# Mutating a minibinder against a bacterial DUF4178 domain-containing protein

Target sequence: MKITRSFGEYFKYSLHDAKVQKIEYTDGNLIFTLDYIFSYDNGDEQTHKAKIVFEKCDIDDLEIFVFDSTILDTFTGKRIELPQYKQEYSESEFEVITETYNWGRAVLKGWLWTEGNPVHCIMNIYFTGDMVYVIE

Starting binder: GYKIRSVKFEFEGKTFEVFLLKDEDTDEITLQLFVEDDGDLSPDEADNPGPFVYQDKDVELIINFDEDLNIDITARSKKTGEELKIDLRN

A model of the two together, with the target as the first chain:
């Protein structure tokens, strides 16, 4: 089932606590594979296996900020692009805590789980197509 | 300099503060959202009039603003489905 996200009204699917297990880029689509996502109907929480697709994403504009620490007051860390992320963090999961959206900009903030303690991570995604939820 | 308008509110046990900053030289408007909650103090920014959407595990916020610094905020609880609406006009 494919659902295109709307941005002017309540949207029942939420990425909080979901772990991004794989990030792929093909044919202008940035594709996140997650363990599960949540939906809310009248307060009832349900989980779904899902992928998120950001269509018409310029991969050169994707920014991944990996912090040196678990607690964030100021940025200390590195800004990397998808190839370096995939090389260095192939066995890591990105746990989404918050999401923001404005005019084709998505900002996902959360925890990057490595072998040690998790570190803060921010993903800044620019796309000119739709944000599509592929839900099973 | 900047012309600043702000609103601060509590919802679902969290404190939210929204700033609209209008650059007096360029007329560009920036929204900054601050959320006092566990683990993340970084502001979220938008440079285009709404909608600006924020989500975490407890809340969805939808914020609209315009060039006159009018602000519409709808906060919705994921736990209860209850809404808080804030409408500030110049």
């Amino acid at each position: 089932m494919k659902i295109t996200r709307s941005f002017g009204e309540y949207f029942k699917y939420s990425l909080h606590d979901a772990k991004v297990q794989k990030i792929e880029y093909t044919d202008g689509n940035l594709i996140f594979t997650l363990d599960y996502i949540f939906s809310y109907d009248n307060g009832d929480e349900q989980t779904h296996k899902a992928k998120i697709v950001f269509e018409k994403c310029d991969i050169d504009d994707l920014e991944i900020f990996v912090f040196d620490s678990t607690i964030l007051d100021t940025f200390t860390g590195k800004r990397i692009e998808l190839p370096q992320y995939k090389q260095e963090y192939s066995e890591s999961e990105f746990e989404v805590i918050t999401e923001t959206y404005n005019w084709g900009r998505a900002v996902l903030k959360g925890w990057l789980w490595t072998e040690g303690n998790p570190v803060h991570c921010i993903m800044n995604i620019y796309f000119t197509g739709d944000m599509v939820y592929v839900i099973e | 300099g900047y012309k600043i308008r702000s609103v601060k509110f509590e919802f679902e046990g969290k404190t939210f503060e929204v700033f609209l900053l209008k650059d007096e030289d360029t007329d560009e408007i920036t929204l900054q959202l601050f959320v006092e909650d566990d683990g993340d103090l970084s502001p979220d920014e938008a440079d285009n009039p709404g909608p600006f959407v924020y989500q975490d595990k407890d809340v969805e916020l939808i914020i609209n603003f315009d060039e006159d610094l009018n602000i519409d905020i709808t906060a919705r609880s994921k736990k209860t489905g209850e809404e808080l609406k804030i409408d500030l006009r110049n």

All structures and outcomes here come from computation, and none from measurement.

## 1. G50Q + Q55R

Binder G50 grazes target W103, while binder Q55 hydrogen-bonds to target E99 and the Y13 backbone. Would G50Q + Q55R likely compromise the binder's hold?

Result: Yes, the predicted hold is far weaker. R55 forms a salt bridge with E99 but lies near target R5, and binder Y54 loses contact with target T100. Charge repulsion may contribute, although neither mutation is tested alone.

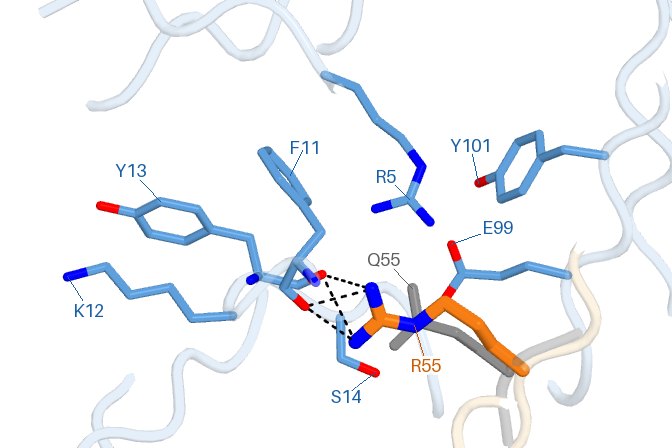
Q55R near target R5, Y13 and E99, with the old side chain gray, the new one orange and target residues blue. In every panel, a dashed line is a polar contact in that particular model; only those that persist from model to model count as bonds in the text.

## 2. E45L

Binder E45 makes a backbone hydrogen bond to target R105. Is E45L harmful or helpful to the complex?

Result: Neither; it is predicted to be roughly neutral. Leucine only brushes R105, suggesting that this bond is dispensable.

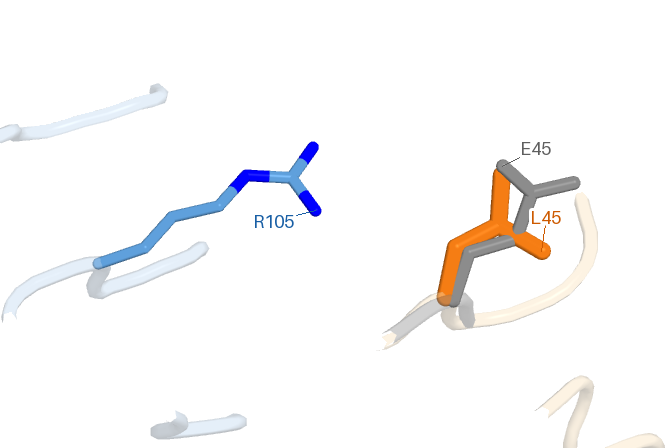
E45L beside target R105.

## 3. D40H

Binder D40, on a strand, lightly contacts target K109. Does D40H leave predicted binding increased, decreased or unchanged?

Result: Essentially unchanged. Histidine grazes target L72 instead, trading one marginal contact for another.

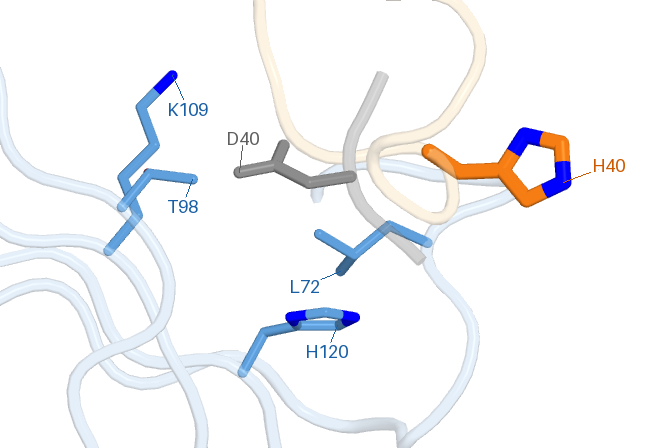
D40H with target L72, T98, K109 and H120.

## 4. F52W + E60R

Binder F52 rests against target T100. Binder E60 forms a salt bridge with target R5, contacts Y10 and bonds to the F11 backbone. Would F52W + E60R likely loosen the hold?

Result: Yes, severely in the model. W52 adds contact with target N102, but R60 puts a positive charge beside R5 and loses the F11 bond. Binder Q55 also loses its bond to target Y13. Repulsion is a plausible cause, though the bulkier tryptophan may share responsibility.

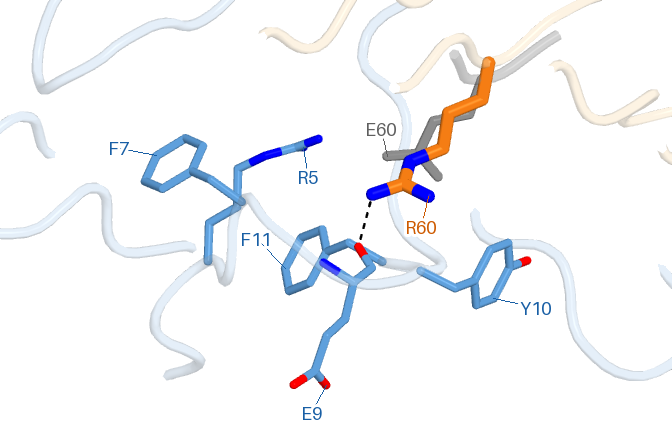
E60R near target R5, E9, Y10 and F11.

## 5. D40L + Q55D

Binder D40 skims target K109, while binder Q55 pairs its backbone with that of target E99. Is D40L + Q55D harmful or helpful?

Result: Predicted to be very harmful. The binder shifts, L40 meets target T100 and V107, and D55 has no stable contact. Binder P51 and V53 both leave target F7. Aspartate may be too short to replace glutamine and may repel E99, but leucine could also drive the shift.

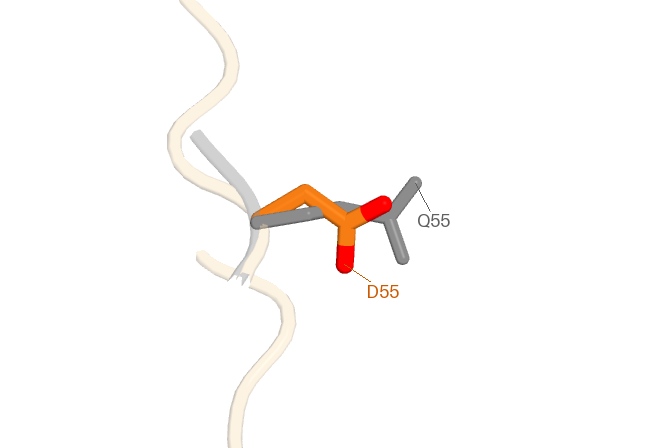
Q55D, with the parent binder overlaid on the mutant's pose.

## 6. D47E + E60Q

Binder loop residue D47 grazes target N102, and binder E60 engages target R5, Y10 and F11. Does D47E + E60Q raise predicted binding, lower it or leave it unchanged?

Result: Predicted binding increases, and this mutant becomes the parent sequence. E47 still only grazes N102. Q60 gives up the salt bridge but retains the Y10 contact and F11 bond, which a neutral amide can supply. The contacts do not explain the gain or show which mutation causes it.

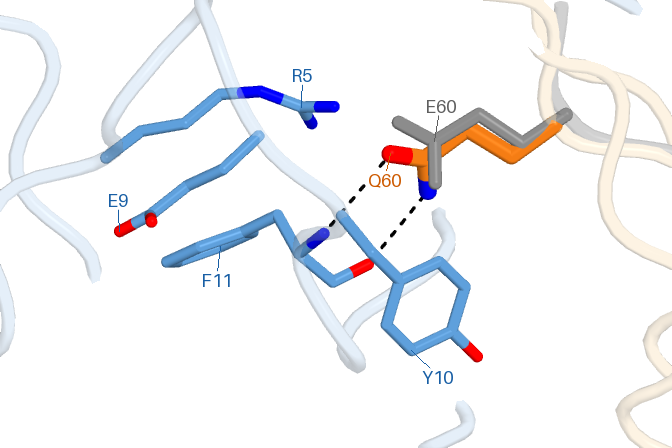
E60Q near target R5, Y10 and F11.

## 7. G50S

In the new parent sequence, loop residue G50 lightly touches target N102. Would G50S likely compromise the hold?

Result: Unlikely; the predicted hold stays about the same. Serine keeps the faint contact, so the loop seems to have room for a small side chain.

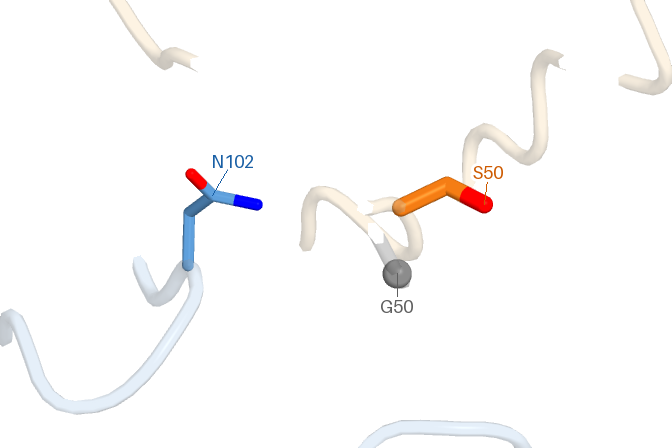
G50S beside target N102.

## 8. E45K

Binder E45 bonds through its backbone to target R105. Is the charge reversal E45K harmful or helpful?

Result: Roughly neutral in the model. The bond persists, and binder N48 gains contact with target W103. Since leucine is also tolerated, this side chain probably matters little.

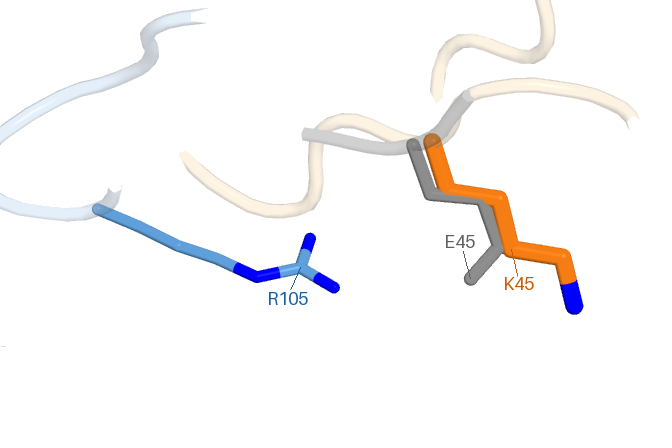
E45K beside target R105.

## 9. L41M

Binder strand residue L41 just reaches target H120. With L41M, is computed binding increased, decreased or unchanged?

Result: About unchanged. Methionine finds no lasting partner, suggesting that the original contact contributes little.

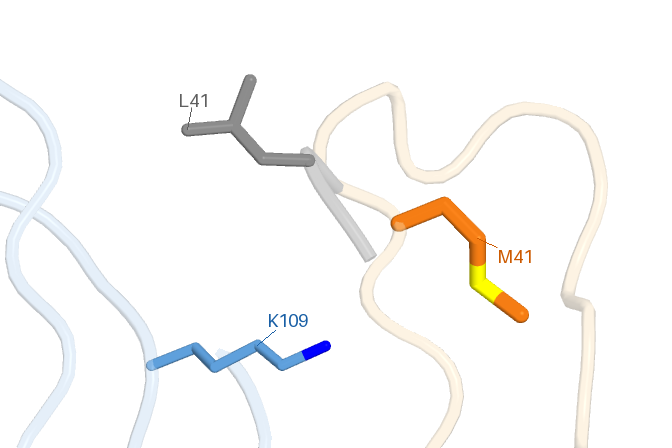
L41M near target K109, with the parent binder overlaid on the mutant's pose.

## 10. L41Y + Q60W

Binder L41 skims target H120, while binder Q60 contacts target Y10 and bonds to F11. Would L41Y + Q60W likely weaken the hold?

Result: Unlikely; the modelled hold is similar. Y41 grazes target K109, and W60 lies against target E9 and Y10 without the F11 bond. Binder Q55 trades its S14 contact and side-chain bond to E99 for a bond to target R5, and binder V53 leaves target F7. The broad ring's packing may offset these losses.

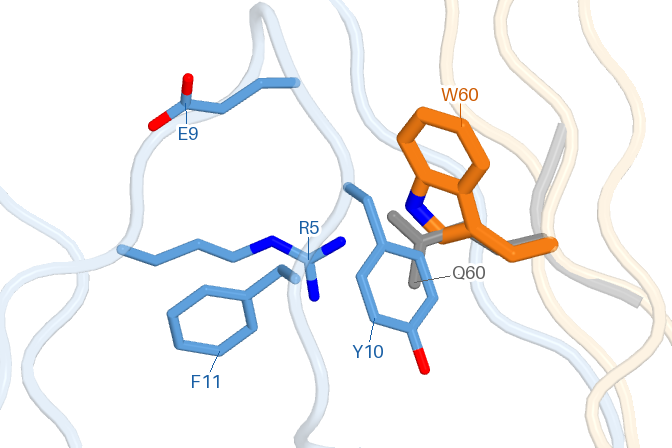
Q60W near target R5, E9, Y10 and F11.

## 11. Q55F + D56N

Binder Q55 hydrogen-bonds to target Y13 and E99; its neighbour D56 brushes target S14, H16, I97 and T98. Does Q55F + D56N harm or help the complex?

Result: It is predicted to harm it. F55 keeps the backbone pairing and contacts target R5, F11, S14 and E99, but its ring cannot replace glutamine's hydrogen bonds. N56 keeps the same light contacts. Lost polar bonding may outweigh contacts gained here and elsewhere, though removing the charge at 56 could also matter.

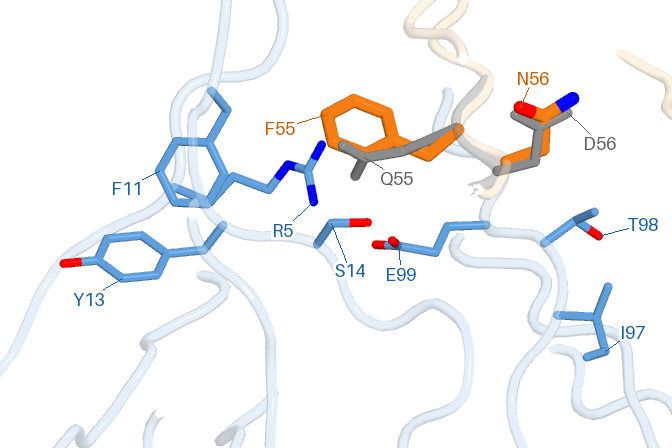
Q55F + D56N among target R5, F11, Y13, S14 and E99.

## 12. E47Y + F52K

Binder E47 grazes target N102, and binder F52 lies across target T100 and N102. Does E47Y + F52K increase, decrease or preserve predicted binding?

Result: Predicted binding decreases. Y47 has no stable contact, and K52 only skims target T100, Y101 and N102. Flexible, charged lysine probably covers this strand less well than an aromatic ring, although its effect is not isolated.

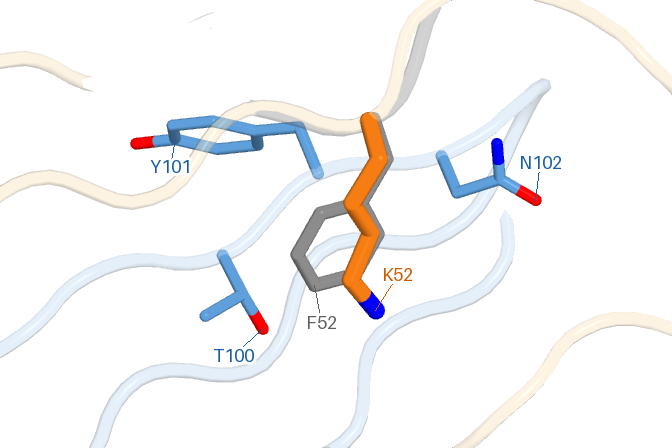
F52K beside target T100, Y101 and N102.

## 13. R76S + K78M

Binder R76 leans on target Y10, while binder K78 bonds to target S14 and contacts Y40. Would R76S + K78M likely compromise the hold?

Result: Unlikely; little change is predicted. S76 still meets Y10, and M78 contacts both tyrosines and makes a backbone bond to Y10. Binder K79 also reaches Y40. These gains may balance the lost S14 contacts and the lost side-chain bond between binder Q55 and target E99.

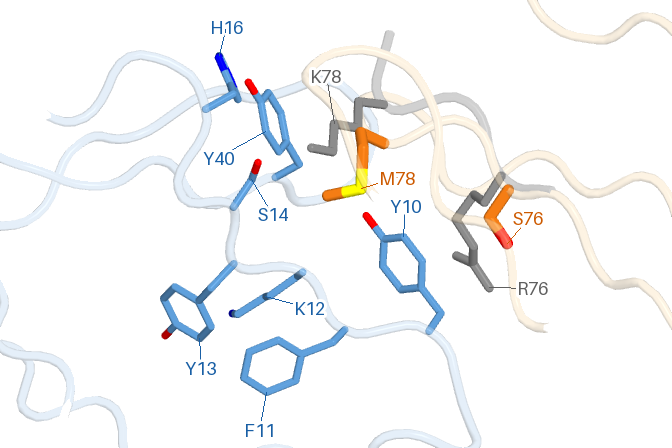
R76S + K78M near target Y10, S14 and Y40.

## 14. P43Y

Binder P43, on a strand, makes only slight contact with target K109. Is P43Y harmful or helpful?

Result: Predicted to be helpful, and this mutant becomes the parent sequence. Y43 makes a backbone hydrogen bond to K109. Binder G50 gains a backbone bond to target W103, and binder N48 settles against that ring. Removing proline's constraint may let the backbone fit better, so the benefit need not come from tyrosine's ring.

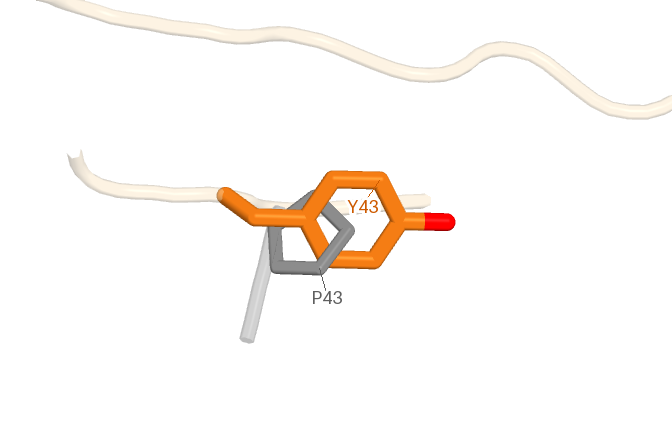
P43Y in close-up.

## 15. F65Y

Binder strand residue F65 has no consistent target contact. After F65Y, is predicted binding increased, decreased or unchanged?

Result: Effectively unchanged. Tyrosine just reaches target N102, whose hydrogen bond to the binder backbone moves from N48 to P49, apparently an even exchange.

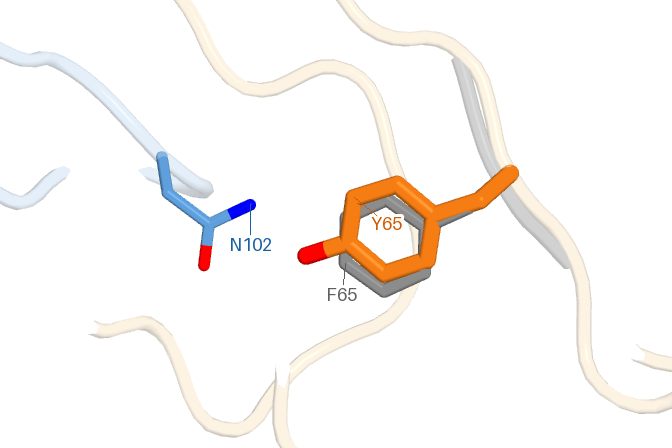
F65Y beside target N102.

## 16. K3Q + F65Y

Neither K3 nor F65 of the binder steadily contacts the target. Would K3Q + F65Y likely loosen the hold?

Result: Unlikely; the computed hold is much the same. Y65 again brushes target N102, with the same exchange of backbone bonds. Q3 remains outside the interface and appears to add nothing.

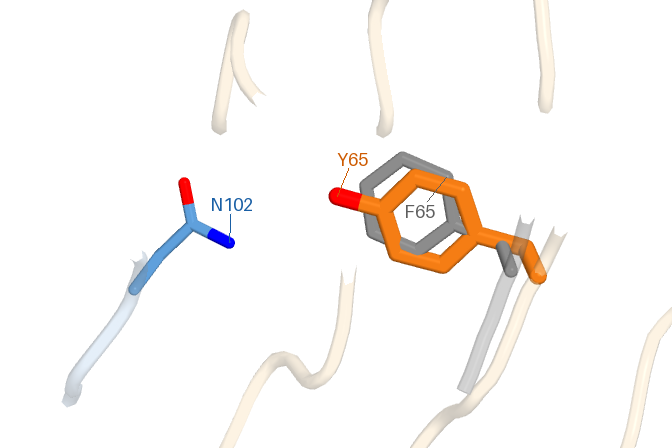
F65Y in the double mutant, beside target N102.

## What does this target want from a binder?

The best design carries P43Y + D47E + E60Q. It is predicted to bind far better than the starting binder, with a confidently modelled interface.

Final sequence: GYKIRSVKFEFEGKTFEVFLLKDEDTDEITLQLFVEDDGDLSYDEAENPGPFVYQDKDVQLIINFDEDLNIDITARSKKTGEELKIDLRN

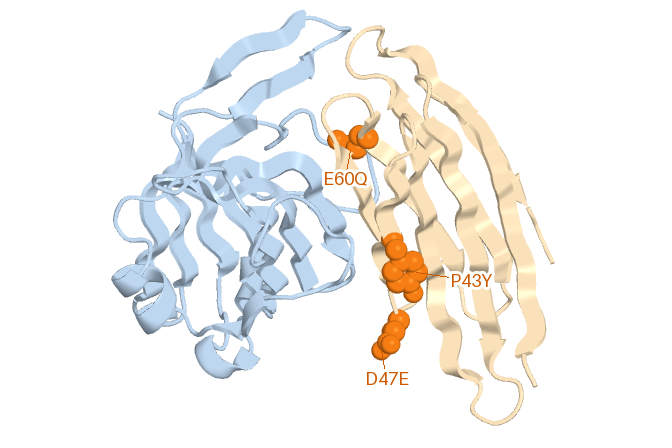
The final complex, with the target pale blue, the binder pale orange and the mutated side chains as orange spheres.

The predictions favor a binder strand paired with the target's, joining the backbones of binder V53 and Q55 to target Y101 and E99. Binder F52 and Y54 lay aromatic rings over the target's T98 and T100 patch. Glutamine at 55 and phenylalanine at 52 look worth keeping: every mutant replacing either fares worse, although each carries a second mutation.

Around this core, the predictions favor tyrosine over proline at binder position 43, with its backbone bonding to target K109, and a loop at 48–51 that engages target N102 and W103. At binder position 60, uncharged glutamine or tryptophan can lie against target Y10 without a salt bridge. Binder positions 41, 45, 65, 76 and 78 tolerate the replacements tried.

The models argue against arginine at binder position 55 or 60, near target R5, and against giving up the strand pairing or its aromatic cover. Extra peripheral contacts alone do not reliably improve predicted binding.